Engineer: The target is a DNA methylase from Pseudomonas: MPPKHRPLPAWHKQRARELRTTATDAEVRLWYCLRSGRLGGLKFRRQHPLPPYILDFYCEAAKLAVELDGSQHGGEDDAARTLDLEREGIMVLRFWNDQALKETEAVLQEIYRVASERIALLTL

The starting binder is this nanobody: QVQLQESGGGLVQAGGSLRLSCAASEHTSRIQTVGWFRQAPGKEREFVAAIIVGDGRTYYADSVKGRFTISRDNAKRTQYLQMSSLKPEDTAVYYCAANRYQTTGRLDSYYQYWGQGTQVTVSS

Folding the sequences together gives this model.
């Protein structure tokens, strides 16, 4: 085998696995805190379809999507997605995966604050 | 509590440049999005520019794209708005804004923390 076709070094494989595990852990951690009305009685749904999109976590009463981000984005897709969702009356909050894992309580407080403000506005 | 303070406003001739600065308190490690808004007399406050702290993505209102540049010095907890090719229509009070989540949304309701504003006046 030519040397230029060597497999990726072990640290590359370990790094890729670590990134995938962090994303899974963050989604699981946040869903555990949001499910069954655990955050102040707010009703969240996971993997909520809104074609062409699927929202990570969605609260209908607040018209609020909460999404986890652990990857680099080009920026353009995120902005267009946000504009499309705003046309449906949906506000989008994003948190880094490691933010959700390392600062879970602070993330939940921001979600609760925004959701509560939105509910108050929407029920006027 | 995050506190924001703008500086660098003033009077400038059309075609000129100004650089606005916005400094934040020591709690800025939890700030995820920083932005600039402006309000001209008799008009609603409008989005100008934003930067995502974690990865440096930027986005701009169409009216300033190509003329204004947002940047951030994370070590100084300071963001900047470099304004070039200024027009009389850019005359407004400019507000620094921030929140504890990522957003590409352009509504002021996305932003939790606000400065007091700095006046920019562009003369003909």
């Amino acid at each position: 085998m030519p040397p230029k076709h060597r497999p990726l070094p072990a640290w590359h494989k370990q790094r890729a696995r670590e990134l995938r595990t962090t994303a899974t852990d963050a989604e699981v951690r946040l869903w555990y805190c949001l499910r069954s009305g655990r955050l102040g009685g707010l009703k969240f749904r996971r993997q909520h379809p809104l074609p062409p999109y699927i929202l990570d976590f969605y609260c209908e009463a607040a018209k609020l999507a909460v999404e986890l981000d652990g990857s680099q984005h080009g920026g353009e897709d995120d902005a267009a997605r946000t504009l499309d969702l705003e046309r449906e009356g949906i506000m989008v909050l994003r948190f880094w995966n490691d933010q959700a894992l390392k600062e879970t309580e602070a993330v939940l407080q921001e979600i609760y604050r925004v959701a509560s403000e939105r509910i108050a506005l929407l029920t006027l | 509590q995050v506190q924001l303070q703008e500086s660098g406003g003033g009077l400038v001739q059309a075609g000129g440049s100004l650089r606005l600065s916005c400094a934040a308190s020591e709690h800025t490690s939890r700030i995820q999005t920083v932005g600039w808004f402006r309000q001209a007399p008799g008009k609603e406050r409008e989005f100008v520019a934003a930067i995502i702290v974690g990865d440096g993505r930027t986005y701009y209102a169409d009216s300033v794209k190509g003329r204004f540049t947002i940047s951030r010095d994370n070590a100084k907890r300071t963001q900047y708005l470099q304004m070039s090719s200024l027009k009389p229509e850019d005359t407004a009070v400019y507000y620094c804004a921030a929140n504890r989540y990522q957003t590409t949304g352009r509504l002021d309701s996305y932003y939790q923390y606000w400065g007091q504003g700095t006046q920019v006046t562009v003369s003909s």

Analyst: Every structure and binding effect we discuss is predicted rather than measured.

Engineer: Numbering each chain sequentially, the first trial puts glycine in place of the binder's Ser109, a CDR3 residue that grazes the target's Met91. What happens?

Analyst: It scores level with the starting design, which stays the current lead. Glycine makes the same faint contact, so the serine side chain probably adds little.

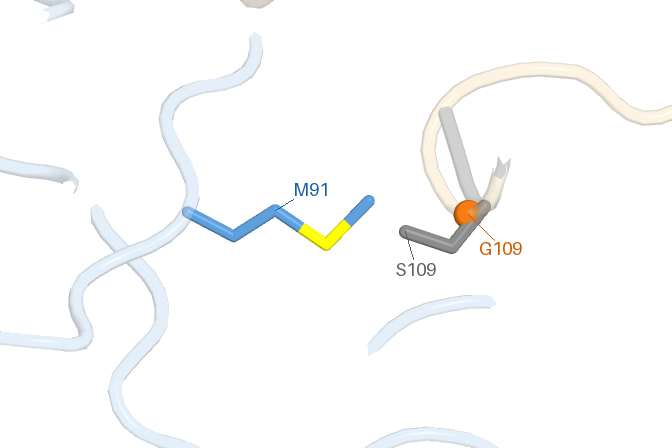
Glycine in place of Ser109 near the target's Met91, with the old side chain gray, the new residue orange and target residues blue. Dashes in these pictures mark polar contacts in a single prediction; the text goes by what most predictions agree on, which may be fewer bonds.

Engineer: Now glycine in place of Ser109 comes with leucine in place of Gln102. That CDR3 glutamine lies against the target's Arg94 and Trp96, pairing backbones with Arg94.

Analyst: The pair scores above the start and becomes the current lead. Leu102 meets the target's Asp69, Arg94 and Trp96, while the binder's Tyr101 shifts from the target's Leu93 and Val114 to Gln99 and Glu110. Since glycine alone is neutral, leucine likely supplies the gain, perhaps by covering the tryptophan ring with a nonpolar surface.

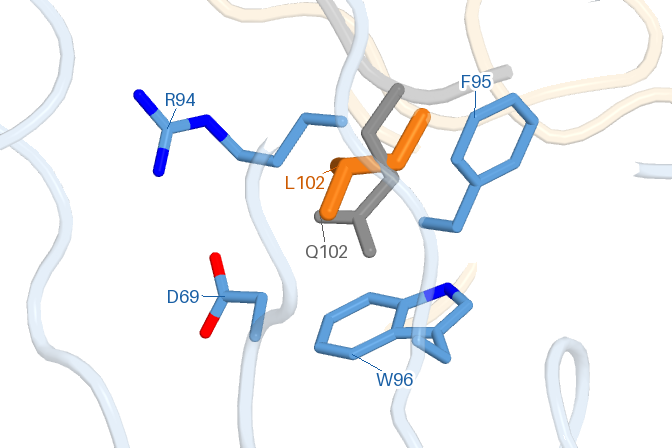
Leucine in place of Gln102, with the target's Asp69, Arg94, Phe95 and Trp96.

Engineer: What about alanine in place of Tyr101, whose ring now rests on the target's Phe95, Gln99 and Glu110?

Analyst: That scores above the current lead and is carried forward. Ala101 keeps the Phe95 contact, and the binder's Arg100 and Tyr110 gain backbone hydrogen bonds to the target's Gln99 and Arg113, respectively. Removing the ring may let the loop settle better.

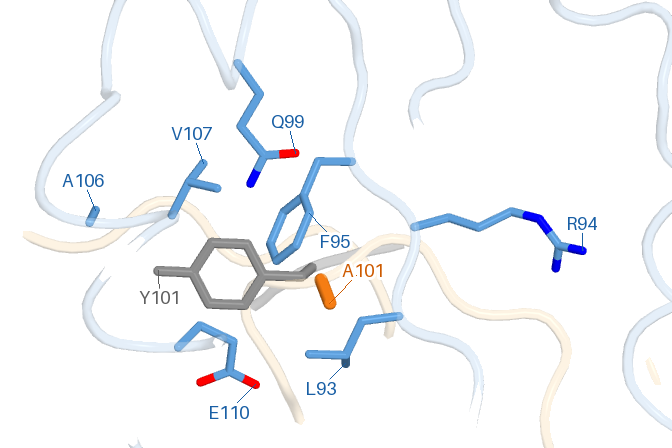
Alanine in place of Tyr101, with the target's Phe95, Gln99 and Glu110.

Engineer: Next, in CDR3, come asparagine in place of Ala101, alanine in place of Thr103, methionine in place of Arg106 and tryptophan in place of Tyr111. Ala101 sits on the target's Phe95; the others skim its Val92, Leu83, Glu86 and Arg113.

Analyst: The combination falls far below the current lead, with no reliable placement on the target. Enlarging position 101 could contribute, but no single mutation can be blamed.

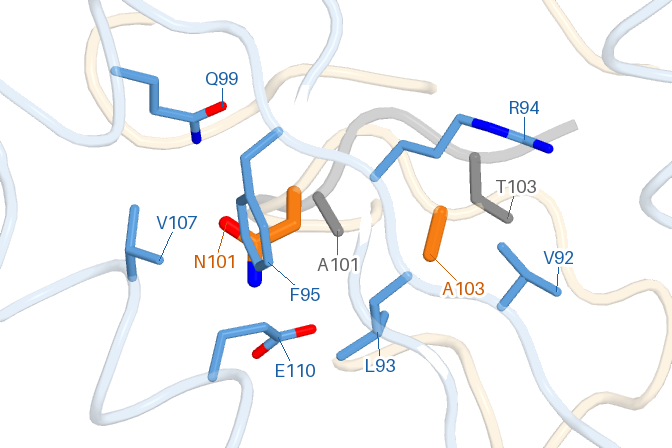
Asparagine in place of Ala101 and alanine in place of Thr103, overlaid on the earlier pose by the target's Val92 and Phe95.

Engineer: And tyrosine in place of Leu102? In the current lead, leucine contacts the target's Arg94 and Trp96 and pairs backbones with Arg94.

Analyst: Tyrosine scores below leucine. It keeps those interactions, reaches the target's Asp69 and hydrogen-bonds to its Asp78, so the contacts don't explain the drop. Added contacts need not improve predicted binding.

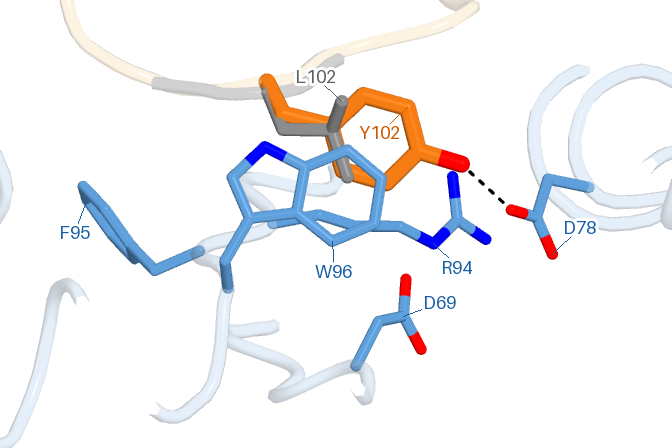
Tyrosine in place of Leu102, with the target's Asp69, Asp78, Arg94 and Trp96.

Engineer: How does leucine in place of Gly54 fare? This CDR2 glycine has no consistent target contact.

Analyst: Far below the current lead. The binder has no dependable modelled position, and the cause is unclear from the contacts.

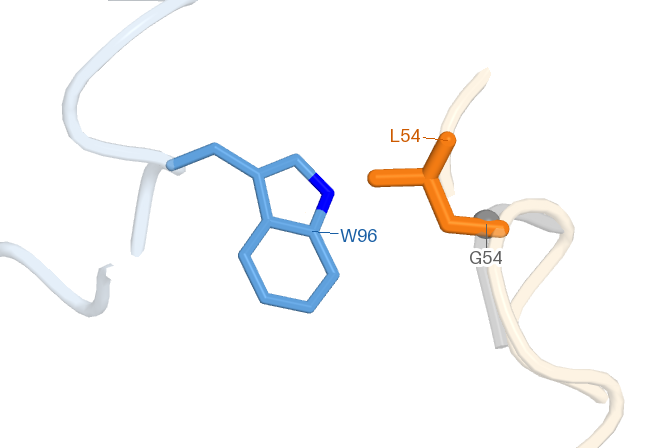
Leucine in place of Gly54, overlaid on the earlier pose beside the target's Trp96.

Engineer: Another trial combines glutamine in place of Arg30, asparagine in place of Gly54, aspartate in place of Asn99 and proline in place of Asp108. Arg30, in CDR1, forms a salt bridge with the target's Glu103, and Asn99, in CDR3, brushes its Glu110. The others have no lasting contact.

Analyst: Together they score above the current lead, and all are kept. Gln30 still touches Glu103 without the salt bridge, Asn54 meets the target's Trp96, and Pro108 stays off the interface. Asp99 forms a salt bridge with the target's Arg113, which may outweigh repulsion from nearby Glu110, though the credit belongs to the whole set.

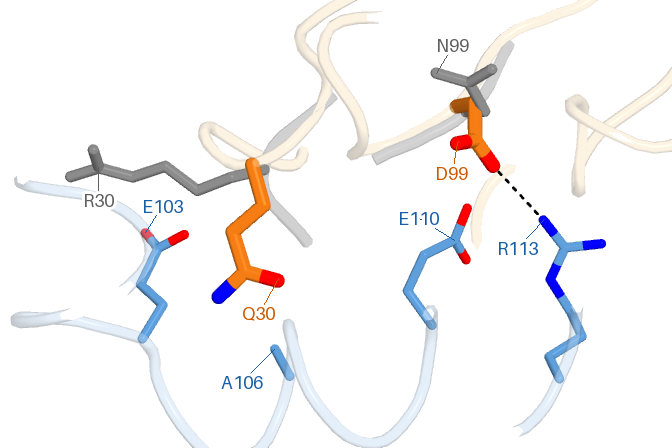
Glutamine in place of Arg30 and aspartate in place of Asn99, with the target's Glu103, Glu110 and Arg113.

Engineer: What does valine in place of Thr103 do? The threonine only just reaches the target's Val92.

Analyst: It scores above the current lead and replaces it. Val103 holds no regular target contact, so the interface offers no explanation. Exchanging a hydroxyl for a methyl might favor the loop's bound shape.

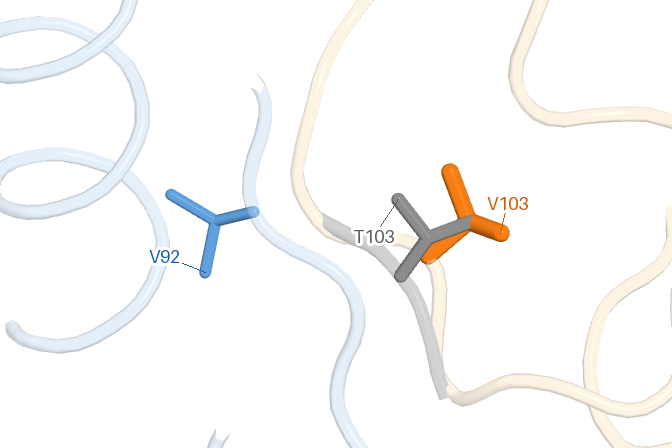
Valine in place of Thr103 near the target's Val92.

Engineer: Consider tyrosine in place of Asp99 with methionine in place of Arg100. Asp99 pairs with the target's Arg113, while Arg100 lies along its Ala106 and Glu110 and makes a backbone hydrogen bond to its Gln99.

Analyst: This lands far below the current lead. Tyr99 touches the target's Leu93 and hydrogen-bonds to Glu110, but the salt bridge is gone. Met100 keeps the backbone bond and loses Ala106. Removing both charges may spoil the match to this charged helix, though the effects aren't separated.

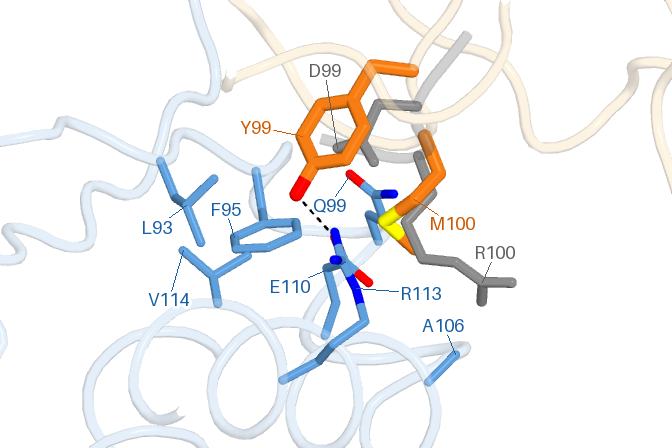
Tyrosine in place of Asp99 and methionine in place of Arg100, with the target's Leu93, Ala106, Glu110 and Arg113.

Engineer: With the loop now altered, what about tyrosine back in place of Ala101, which touches the target's Phe95?

Analyst: The variant scores far below the current lead. The ring regains the target's Gln99 and Glu110, but the binder's Arg100 loses its backbone bond and Ala106 contact, and its Arg57 loses a salt bridge to the target's Asp78. Bulk here seems to displace other parts of the interface.

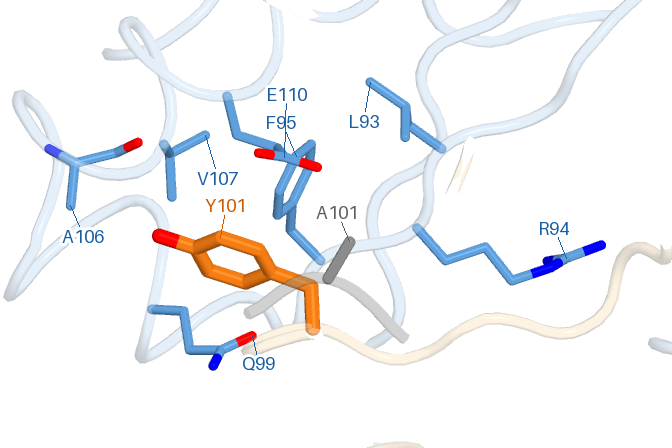
Tyrosine in place of Ala101, with the target's Phe95, Gln99 and Glu110.

Engineer: Next is proline in place of Leu102, which now covers the target's Arg94, Phe95 and Trp96 and still pairs backbones with Arg94.

Analyst: Proline comes in far below leucine, and no trustworthy complex emerges. It lacks an amide hydrogen and restricts the backbone, so it probably disrupts pairing with the target's strand.

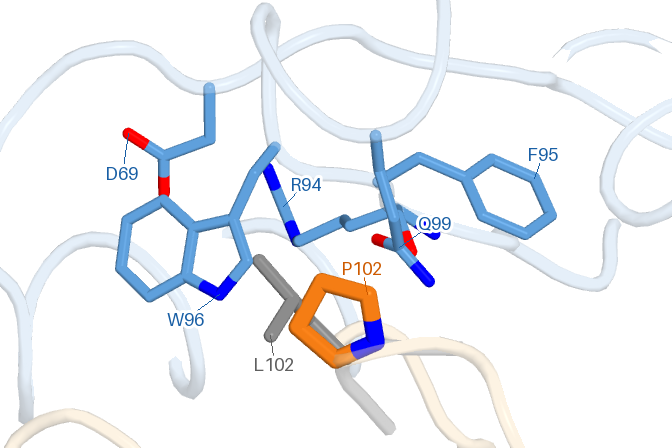
Proline in place of Leu102, overlaid on the earlier pose by the target's Arg94, Phe95 and Trp96.

Engineer: And glutamate in place of Gly105, a CDR3 residue lightly touching the target's Thr82 and Glu86?

Analyst: That scores far below the current lead, with its docking uncertain. Glutamate could be repelled by Glu86, or the loop may need glycine's small size and flexibility.

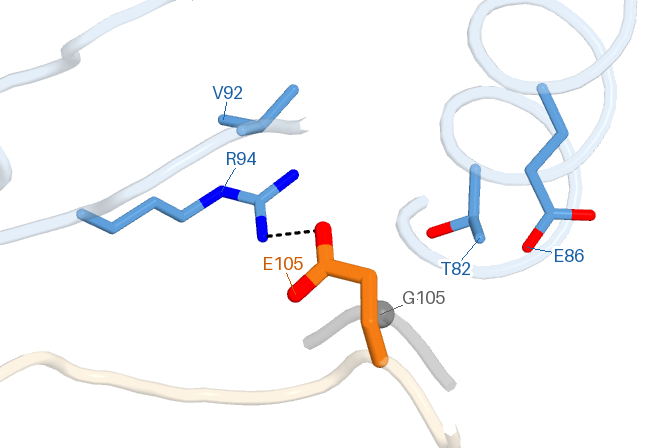
Glutamate in place of Gly105, with the target's Thr82 and Glu86.

Engineer: What about isoleucine in place of neighboring Thr104, which hydrogen-bonds to the target's Thr82 and Arg94?

Analyst: It ends up far below the current lead, without a convincing bound arrangement. Isoleucine is branched like threonine but larger and has no hydroxyl, suggesting this spot needs a small hydrogen-bonding side chain.

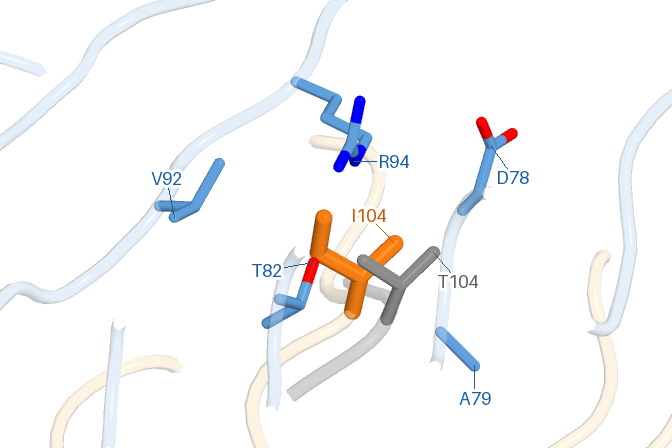
Isoleucine in place of Thr104, overlaid on the earlier pose by the target's Thr82 and Arg94.

Engineer: Further along CDR3, isoleucine goes in place of Gln112, which leans on the target's Arg113.

Analyst: The two score about alike, so glutamine stays. Isoleucine also rests on Arg113, a contact that apparently doesn't require an amide.

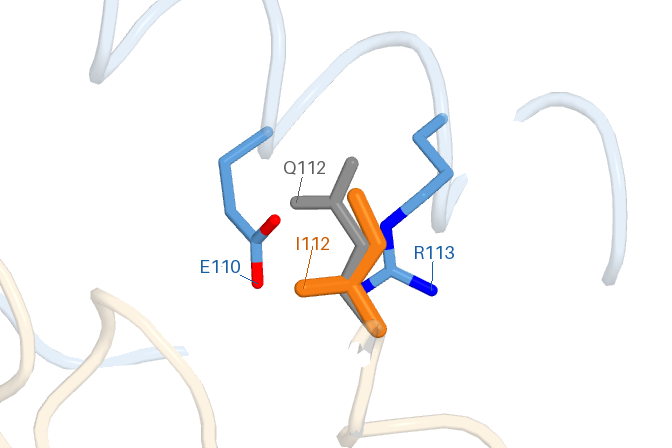
Isoleucine in place of Gln112, with the target's Glu110 and Arg113.

Engineer: How about tyrosine in place of Gln32? This CDR1 glutamine touches and hydrogen-bonds to the target's Trp96.

Analyst: It scores on a par with the current lead and isn't kept. Tyrosine contacts the target's Trp96 and Gln99 and hydrogen-bonds to its Glu103 instead, plausibly an even trade.

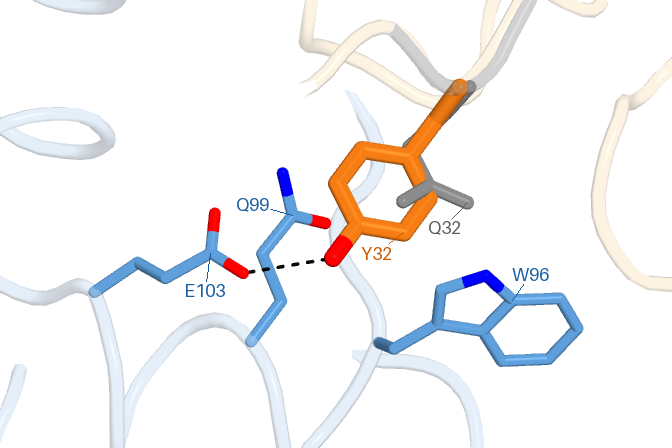
Tyrosine in place of Gln32, with the target's Trp96, Gln99 and Glu103.

Engineer: Now take methionine in place of Asn54, glutamine in place of Arg57, methionine in place of Leu102 and glutamine in place of Tyr111. Arg57, in CDR2, contacts the target's Gly74, Gly75 and Asp78, and Leu102 its strand from Arg94 to Trp96. Asn54 and Tyr111 graze its Trp96 and Arg113, respectively.

Analyst: The set scores far below the current lead and cannot be placed reliably. Glutamine can't form the Asp78 salt bridge, which is one possible cause among several.

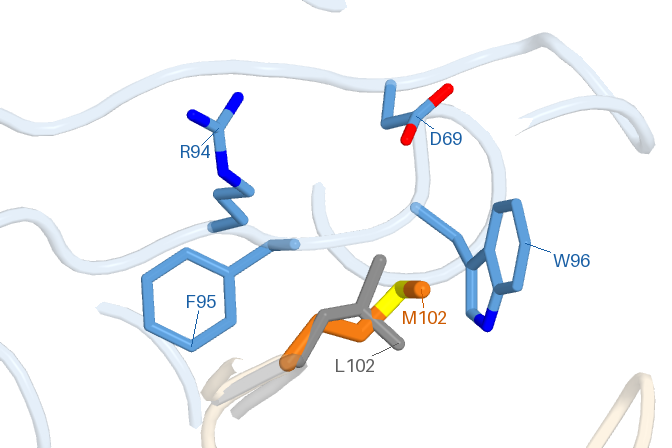
Methionine in place of Leu102, overlaid on the earlier pose by the target's Arg94, Phe95 and Trp96.

Engineer: What of tyrosine in place of Asn54 with phenylalanine in place of Arg100? The asparagine skims the target's Trp96; the arginine meets its Gln99, Ala106 and Glu110.

Analyst: They roughly tie with the current lead, which stands. Tyr54 lies against Trp96. Phe100 keeps the backbone bond to Gln99 and nestles among the target's Phe95, Glu103, Ala106 and Val107, so new packing may offset the lost charge.

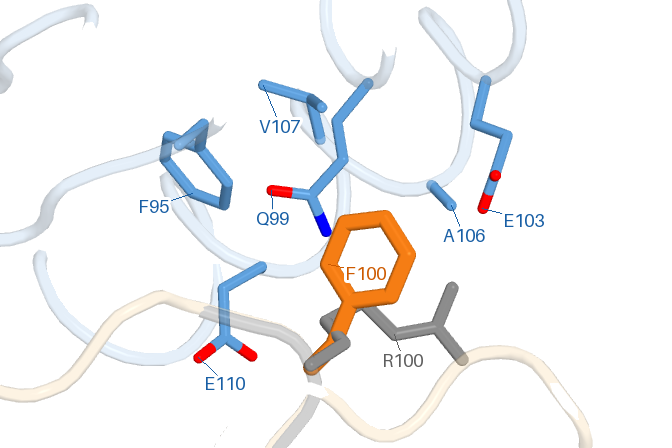
Phenylalanine in place of Arg100, with the target's Phe95, Gln99, Ala106 and Val107.

Engineer: And tyrosine in place of Asp99 with tryptophan in place of Gly109? The aspartate bridges to the target's Arg113; the glycine brushes its Met91, Arg113, Val114 and Glu117.

Analyst: That pair scores far below the current lead. Tyr99 again trades the salt bridge for the target's Leu93 and Glu110. Trp109 reaches its Met91 and Arg118, while the binder's Leu107 loses Met91 and its Tyr110 loses the backbone bond to Arg113. Both Tyr99 variants fare poorly, which casts suspicion on that mutation without isolating it.

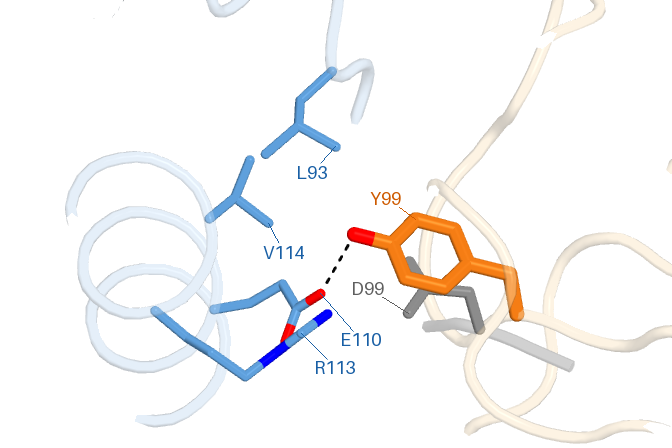
Tyrosine in place of Asp99, with the target's Leu93, Glu110 and Arg113.

Engineer: Which design is best overall?

Analyst: The one carrying Gln30, Asn54, Asp99, Ala101, Leu102, Val103, Pro108 and Gly109. It scores far above the start, with a confidently predicted interface. Its sequence is: QVQLQESGGGLVQAGGSLRLSCAASEHTSQIQTVGWFRQAPGKEREFVAAIIVNDGRTYYADSVKGRFTISRDNAKRTQYLQMSSLKPEDTAVYYCAADRALVTGRLPGYYQYWGQGTQVTVSS

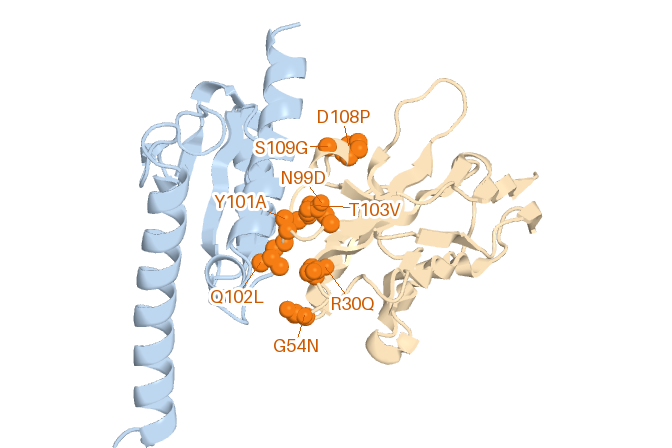
The final complex, with the target pale blue, the binder pale orange and side chains that differ from the start as orange spheres.

Engineer: So what does this target want from a binder?

Analyst: The predictions favor a CDR3 that fits closely along the target's strand from Met91 to Trp96. On the binder, that means a small residue at 101, leucine with its backbone pairing at 102, valine over threonine at 103, a hydrogen-bonding threonine at 104 and glycine at 105. The binder's Tyr110, never varied, holds the target's Glu86, Met91 and Val92.

Around that core, the favored design pairs its Arg57 and Asp99 with the target's Asp78 and Arg113, though neither is mutated alone. Binder positions 32 and 112 appear more permissive, as do 54 and 100 when both turn aromatic.

The predictions argue against tyrosine at binder position 101, tyrosine or proline at 102, isoleucine at 104, glutamate at 105, leucine at 54 and probably tyrosine at 99. They favor preserving backbone bonds and charge pairs over adding contacts through bulk.